Student: The target is archaeal large ribosomal subunit protein eL31: MERVYVIPLRDVKRVPRTIRSPKAIRIVREFMQRHMKSDDIVIDSAVNEKIWERGIQKVPPKIKVKATKEEDGSVLVTLVE

The starting antibody Fv, numbered sequentially along each chain, is: VH: EVQLQESGPSLVKPSQTLSLTCSVTGDSITSRAWSWIRKFPGNKLEYMGYIFSDGFTGYHPSLKSRISITRDTSKNQYYLQLNSVTTEDTATYYCASILGDVWGAGTTVTVSS VL: DIVLTQSPATLSVTPGDSVSLSCRASQSVSRQLHWYQQKSHESPRLLIKYASKLESGIPSRFSGSGSGTDFTLSINSVETEDFGMYFCQQRYYAHFTFGGGTKLEIK

Predicted starting complex, target first:
């Protein structure tokens, strides 16, 4: 099963600037767990690189990802743009 | 039952390309994500990279310039190619499922003149 | 990269002892921390997933705890088949990393 999401990341602004990129990764993971109903979220490095692209403090306002749920219940998350 | 088996040369000369095959039985390689992992002398494990069910790959940053992970779905195999090897690439190489619940037996590769 | 530091490097025990192995992450990995056993001449074997969830087929004397940066693998009453290497792995950040390992050996 395959789905595309645009995940808003604006909630990172609720935390200190020094932890915003880590918070964004947590937002993506929790979003996937909720929407794909799986604890087994595997996030590709390109998603992490996109979030960290402008450093720890400058997180993009949203991120577009593809989520693929595997037969073993794992969810693979890749960057669309 | 899912089984993985690595195959390839046990000896490779410096500057050459290391090529390994993982043969998967008991499951389709398109049903989940798969990994290459190596263990150096001294019992240090390094996660090399993965291939997702749709063919998308991710690699360790230190290997990114010289690693390639590919697959052949008709043979139910996936592959490791590591270019420009040095003696520091001497290790036991494992294929495994990305969640780590299934591993191959491992194959030892020595890089030496 | 996330560095996972395992301690002690070597732990010498007598069968029947209870032991705890530590894994410390350089930054939070939430509960995305997994434990493997590797005996001599064998491939790694998944023991504990998501910090505390016992993998099917693993004896109940193994347990895991922790979240964030500090994790523990516990073995209640070590058996002779438990000697070998133990590794932690994080899969929270996409450059997955392993700890350096703890060798559990007979006294």
């Amino acid at each position: 099963m395959e789905r595309v999401y645009v995940i808003p990341l604006r909630d990172v602004k609720r935390v200190p600037r020094t932890i915003r990129s880590p918070k964004a990764i947590r937002i993506v993971r929790e979003f996937m767990q909720r929407h794909m109903k799986s604890d087994d979220i595997v996030i590709d490095s390109a998603v992490n690189e996109k979030i960290w692209e402008r450093g720890i403090q400058k997180v993009p306002p949203k991120i577009k990802v593809k989520a693929t749920k595997e037969e073993d219940g794992s969810v693979l998350v890749t960057l669309v743009e | 039952e899912v089984q993985l088996q690595e195959s390839g040369p046990s000896l490779v000369k410096p500057s050459q390309t290391l090529s390994l095959t993982c043969s998967v039985t008991g499951d389709s390689i398109t049903s989940r994500a798969w990994s290459w992992i190596r263990k150096f002398p001294g019992n240090k494990l390094e996660y090399m990279g993965y291939i997702f069910s749709d063919g998308f790959t991710g690699y360790h940053p230190s290997l990114k310039s010289r690693i390639s992970i590919t697959r052949d779905t008709s043979k139910n195999q996936y592959y490791l190619q590591l270019n420009s090897v040095t003696t520091e690439d001497t290790a036991t190489y494992y294929c495994a499922s990305i969640l780590g619940d299934v591993w191959g037996a491992g194959t030892t590769v020595t890089v030496s003149s | 990269d996330i560095v996972l530091t395992q301690s002690p490097a070597t732990l010498s025990v007598t069968p029947g002892d209870s032991v705890s192995l530590s894994c410390r992450a350089s930054q939070s990995v939430s509960r995305q921390l997994h434990w493997y056993q590797q005996k001599s001449h064998e491939s790694p074997r998944l023991l504990i997933k998501y910090a505390s969830k016992l993998e099917s087929g693993i004896p109940s004397r193994f347990s895991g705890s922790g979240s964030g940066t500090d994790f523990t693998l516990s073995i209640n009453s070590v058996e002779t088949e438990d000697f070998g290497m133990y590794f932690c792995q994080q899969r929270y950040y996409a450059h997955f990393t392993f700890g350096g390992g703890t060798k559990l050996e007979i006294k």

Tutor: All the structures and binding outcomes we discuss are computed, not measured.

Student: How does binding shift, if at all, with heavy S53T?

Tutor: It is predicted to shift downward. Heavy S53, in CDR-H2, hydrogen-bonds to target E70, and with threonine the model cannot place the antibody reliably. The hydroxyl is still there, so the extra methyl may be hard to accommodate. The starting design remains the incumbent, our best so far.

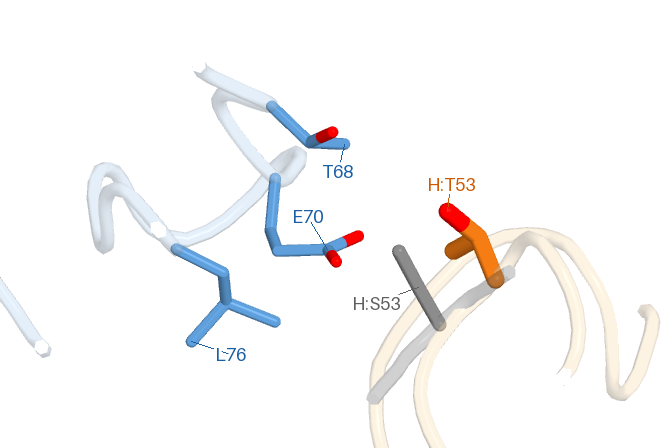
Heavy S53T beside target T68, E70 and L76, with the old side chain gray, the new one orange and target residues blue. In every panel, a dashed line is a polar contact in that particular model; a bond that most other predictions lack is treated as absent in the text.

Student: Would heavy T57E make a stronger or weaker binder?

Tutor: Weaker, by prediction. Heavy T57 only grazes target D44, and the variant has no dependable pose. Bringing a carboxylate near that aspartate could cause repulsion.

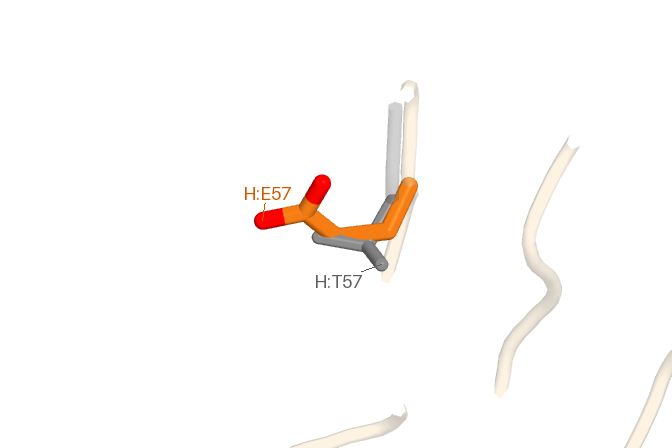
Heavy T57E laid onto the earlier pose, with no target residue close enough to draw.

Student: Is heavy F52S + heavy I98L expected to enhance or reduce affinity?

Tutor: It is expected to reduce it. Heavy F52 lies across target V42, D44, L76 and T78, while heavy I98 rests on target V42. The variant's placement is uncertain. Losing the ring over that largely nonpolar patch is a plausible cause, but this step cannot separate the swaps.

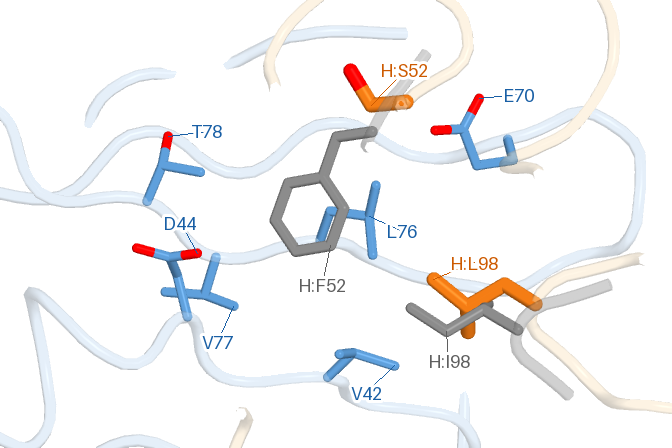
Heavy F52S + heavy I98L near target V42, D44, L76 and T78.

Student: Tighter or looser binding after heavy D27L?

Tutor: Neither, really, in the model. Heavy D27, in CDR-H1, sits near the like charge of target E71. Leucine removes that pairing but finds no lasting contact, and heavy R32 gains a salt bridge to target D72. These changes bring no clear benefit, so the incumbent stays.

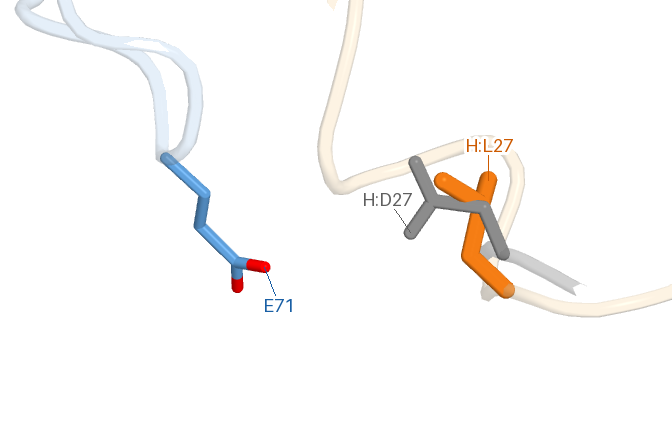
Heavy D27L beside target E71.

Student: Would heavy S53F be a gain or a loss for binding?

Tutor: A predicted loss. Phenylalanine cannot make serine's hydrogen bond to target E70, and no convincing pose emerges. Together with the threonine result, this suggests the site suits a very small polar side chain.

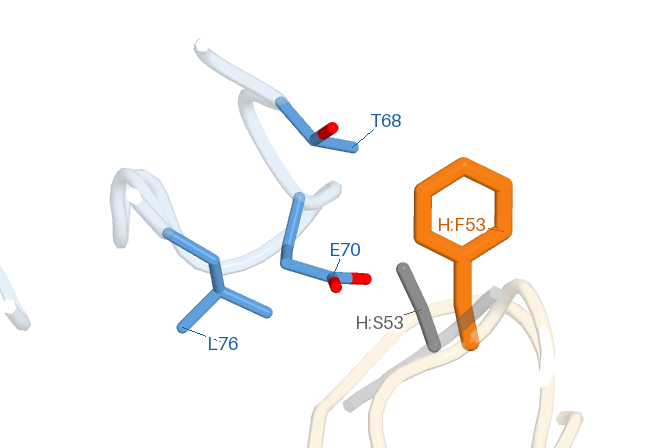
Heavy S53F near target T68, E70 and L76.

Student: Can you tell me whether binding shifts with heavy F56H?

Tutor: It shifts upward in the prediction. Heavy F56, in CDR-H2, rests against target D44 and T78. Histidine keeps that packing and adds a hydrogen bond to the aspartate, so a polar ring seems a better match here. Light Y92 also picks up contact with target I25. This becomes the incumbent.

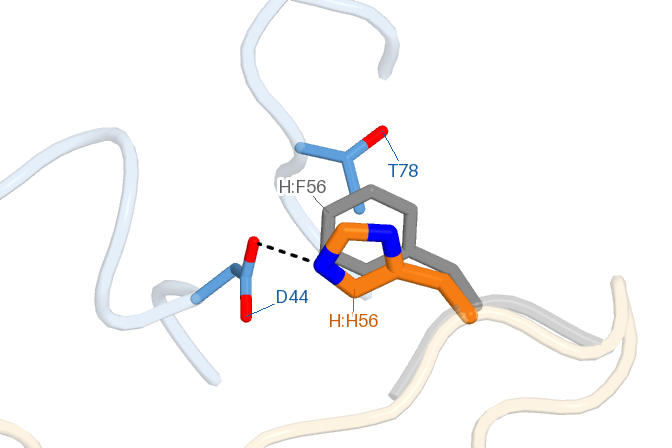
Heavy F56H beside target D44 and T78.

Student: If heavy L99H is added, would you call the result stronger or weaker?

Tutor: Neither; predicted binding is comparable. Heavy L99, in CDR-H3, leans on target D40 and S74. Histidine still meets the first and hydrogen-bonds to the second. Elsewhere, heavy F52 gains contact with target E70, while heavy A33 loses target L76. Such trades may cancel out, and the swap is not kept.

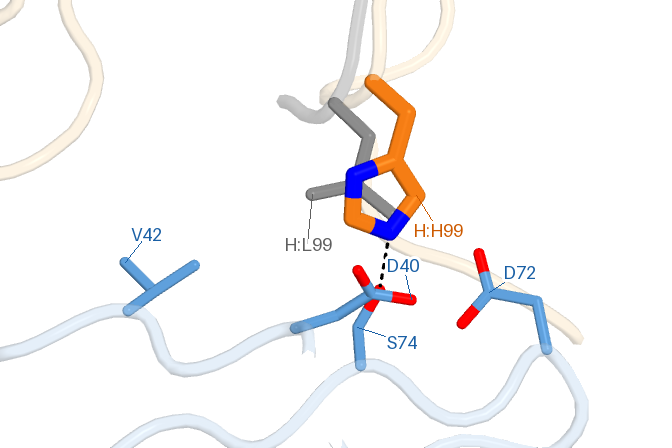
Heavy L99H among target D40, V42, D72 and S74.

Student: Should we expect heavy R32W to enhance or reduce affinity?

Tutor: Expect a large reduction. Heavy R32 makes a backbone hydrogen bond with target E70 and lies against target D72. With tryptophan, the model finds no trustworthy arrangement. A flexible, positive side chain probably suits this acidic loop better than a bulky neutral ring.

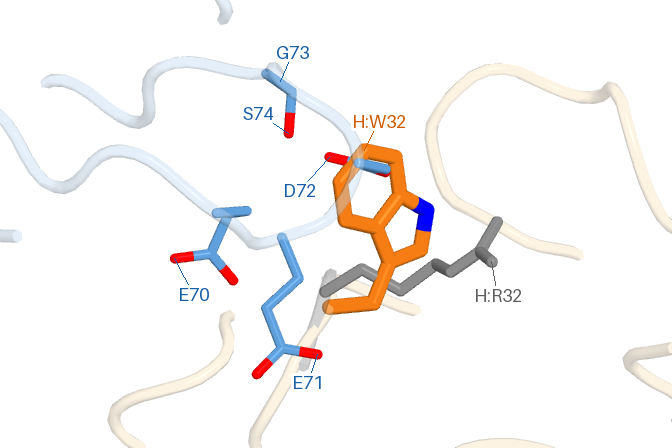
Heavy R32W laid onto the earlier pose near target E70, E71 and D72.

Student: Tighter or looser with light S30D + light Y92V?

Tutor: Much tighter, as modelled. Light S30, in CDR-L1, has no consistent partner, whereas aspartate forms a salt bridge with R26 on a target helix. In CDR-L3, valine gives up the tyrosine's packing against target I25 and R29 but retains the backbone hydrogen bond to the latter.

Light Q32 also gains a hydrogen bond to target R29, and heavy K64 a salt bridge to target E49, though light F96 leaves target V42. Charge pairing may help, but neither swap can be credited alone. Both enter the incumbent.

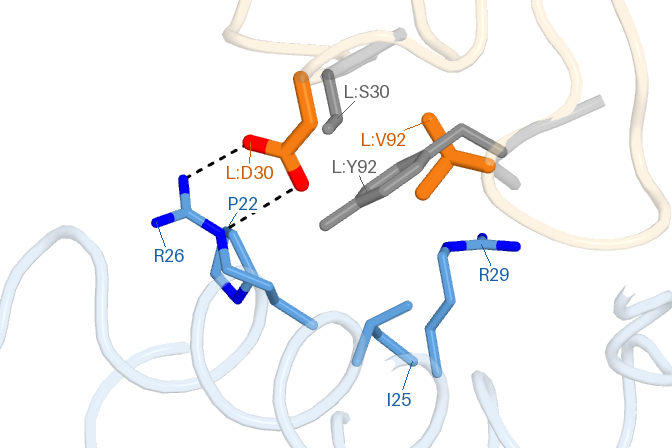
Light S30D + light Y92V near target P22, I25, R26 and R29.

Student: Is light R91F a gain or a loss?

Tutor: A large computed loss. Light R91 merely brushes target R29, and the variant cannot be placed with confidence. So faint a contact does not explain the drop.

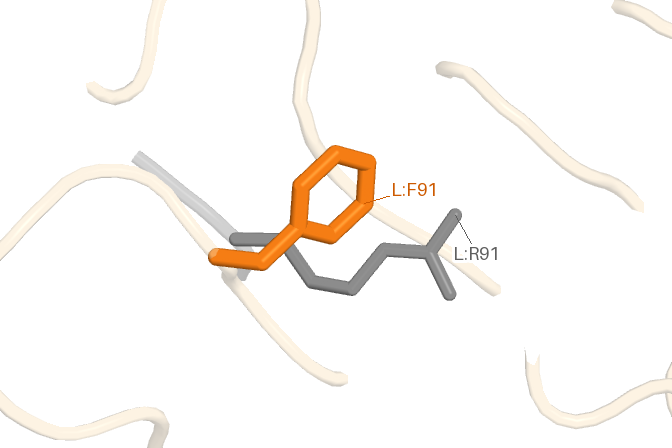
Light R91F laid onto the earlier pose, with no target residue near enough to show.

Student: Which way, if any, does heavy F52V move binding?

Tutor: Downward, the model says. Where phenylalanine spans target V42, D44, L76 and T78, valine reaches only L76. The bond from light Q32 to target R29 also disappears. Being hydrophobic is apparently insufficient without the ring's breadth, which fits the earlier variant carrying serine here.

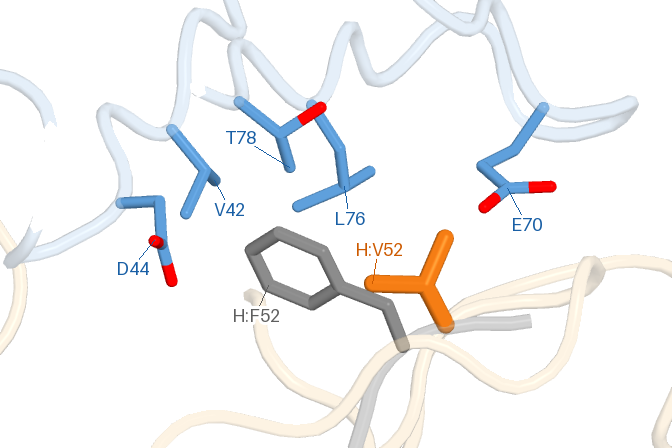
Heavy F52V near target V42, D44, L76 and T78.

Student: Is heavy H56K + light A94Y likely to be affinity-enhancing or affinity-reducing?

Tutor: It is expected to be reducing. Lysine loses histidine's hydrogen bond and packing at target D44 and scarcely reaches target T78, so an opposite charge does not guarantee a salt bridge. Tyrosine lies against target D44 and S45 but lacks alanine's backbone hydrogen bond to target I43. Either swap could be responsible.

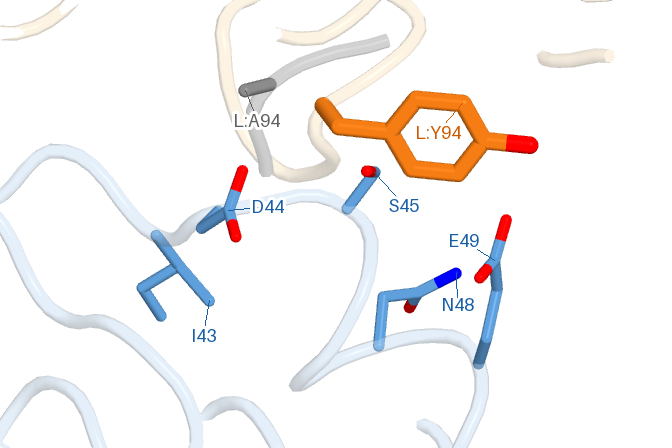
Light A94Y near target I43, D44, S45 and N48.

Student: Tighter or looser after heavy A33G + heavy H56Y?

Tutor: Far looser, by prediction. Glycine loses alanine's contact with target L76, and tyrosine keeps none of histidine's contacts. The antibody changes position, and heavy F52 comes off target V42, D44 and T78. The missing methyl, the longer ring or both may unsettle this patch.

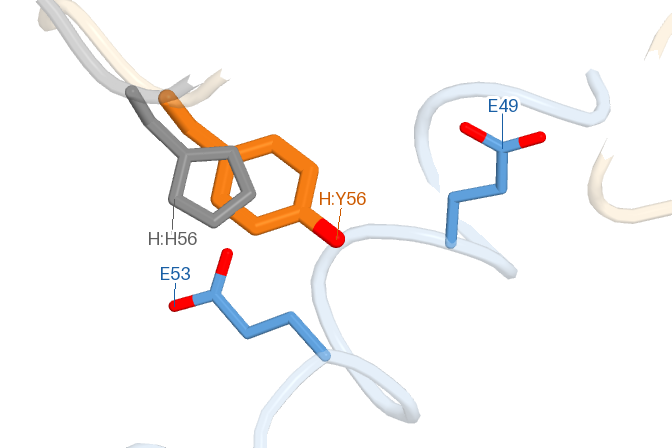
Heavy H56Y, with the old binder laid onto the new pose, near target E49 and E53.

Student: Would light A94T be a gain or a loss?

Tutor: A predicted gain. Threonine preserves alanine's backbone-to-backbone hydrogen bond with target I43. It also nestles against target D44 and hydrogen-bonds to both that residue and the backbone of target S45. A compact hydroxyl side chain seems well suited to this polar spot at the end of a strand. The salt bridge from heavy K64 to target E49 is lost, but this becomes the incumbent.

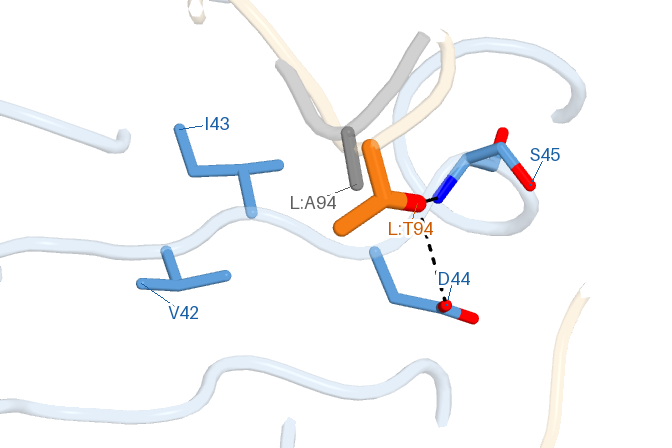
Light A94T beside target V42, I43, D44 and S45.

Student: Does binding shift at all with heavy D54E?

Tutor: Not appreciably, in the model. Heavy D54 forms a salt bridge with target K66, while the longer glutamate only skims target K66, L76 and T78. The contacts do not explain why losing the bridge matters so little. Aspartate stays.

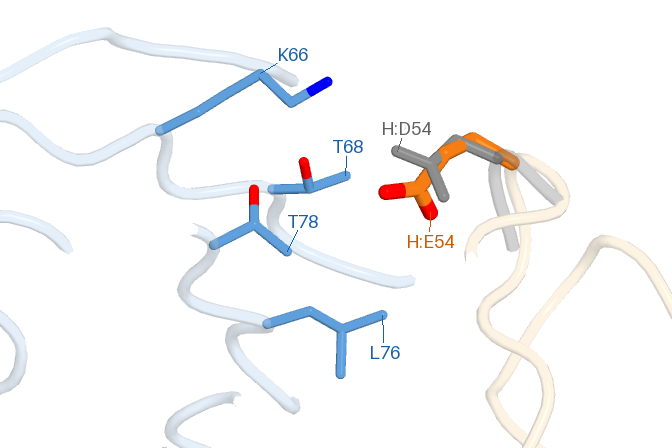
Heavy D54E near target K66, T68, L76 and T78.

Student: Would light D30G + light T94D give a stronger or weaker binder?

Tutor: Much weaker, as computed. Glycine forfeits the salt bridge to target R26. The new aspartate still touches target D44 and S45, but puts like charges together and loses the backbone bond to target I43. Heavy Y50 also loses its hydrogen bond to target D44. Both swaps plausibly contribute, in unknown shares.

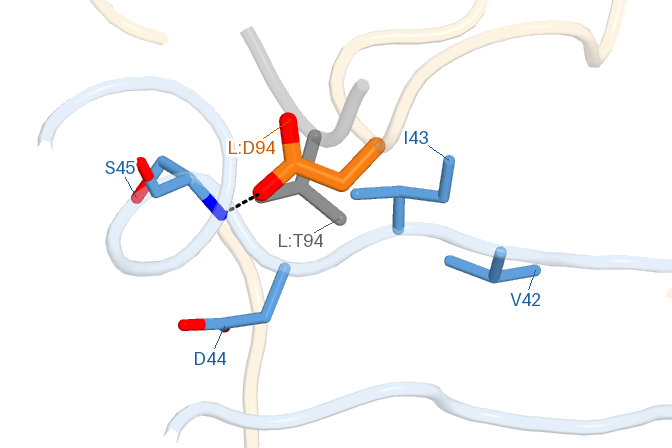
Light T94D beside target V42, I43, D44 and S45.

Student: Is light Y93D expected to enhance or reduce affinity?

Tutor: It is expected to reduce it sharply. Light Y93 covers target I43, S45 and N48, and the variant yields no reliable pose. Aspartate probably offers too little surface while adding negative charge near target D44.

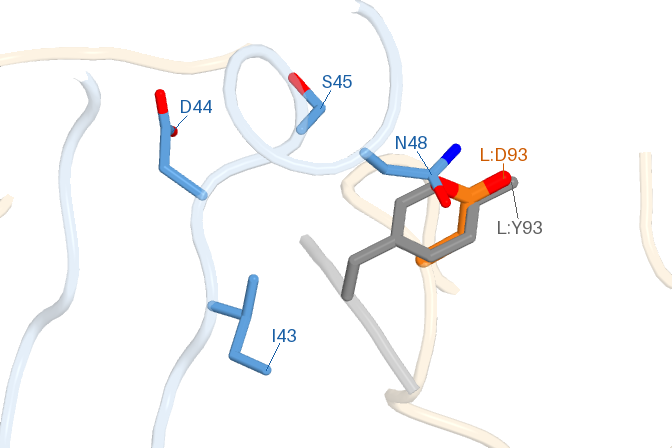
Light Y93D laid onto the earlier pose near target I43, D44, S45 and N48.

Student: Which design comes out best overall?

Tutor: The one carrying heavy F56H + light S30D + light Y92V + light A94T, predicted to bind far better than the start: VH: EVQLQESGPSLVKPSQTLSLTCSVTGDSITSRAWSWIRKFPGNKLEYMGYIFSDGHTGYHPSLKSRISITRDTSKNQYYLQLNSVTTEDTATYYCASILGDVWGAGTTVTVSS VL: DIVLTQSPATLSVTPGDSVSLSCRASQSVDRQLHWYQQKSHESPRLLIKYASKLESGIPSRFSGSGSGTDFTLSINSVETEDFGMYFCQQRVYTHFTFGGGTKLEIK

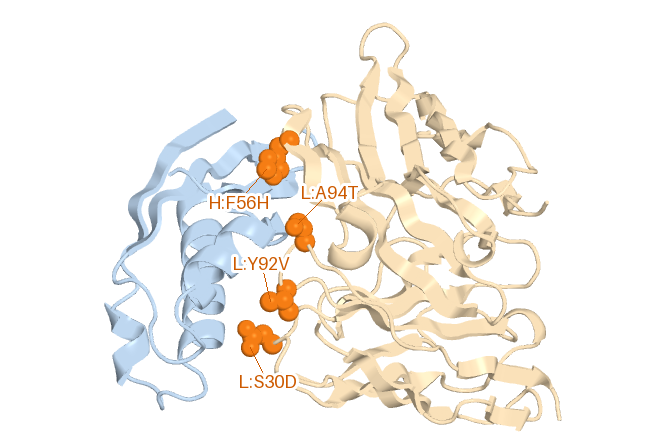
The whole final complex, with the target pale blue, the binder pale orange and side chains that differ from the start as orange spheres.

Student: So what does this target want from a binder?

Tutor: Around target D44, the predictions favor neutral hydrogen-bonding partners that also pack: histidine at heavy 56 and threonine at light 94, alongside heavy Y50. They favor broad rings at heavy 52, over the target's strands, and at light 93, against target I43, S45 and N48.

At the target's acidic stretch from E70 to D72, they prefer a small serine at heavy 53 and arginine at heavy 32. Facing target R26 and R29, they favor an acid at light 30 with a compact valine at light 92, a benefit seen for the pair together.

They disfavor shrinking those broad rings, enlarging heavy 53, putting aromatics in place of heavy R32 or light R91, and bringing acids close to target D44.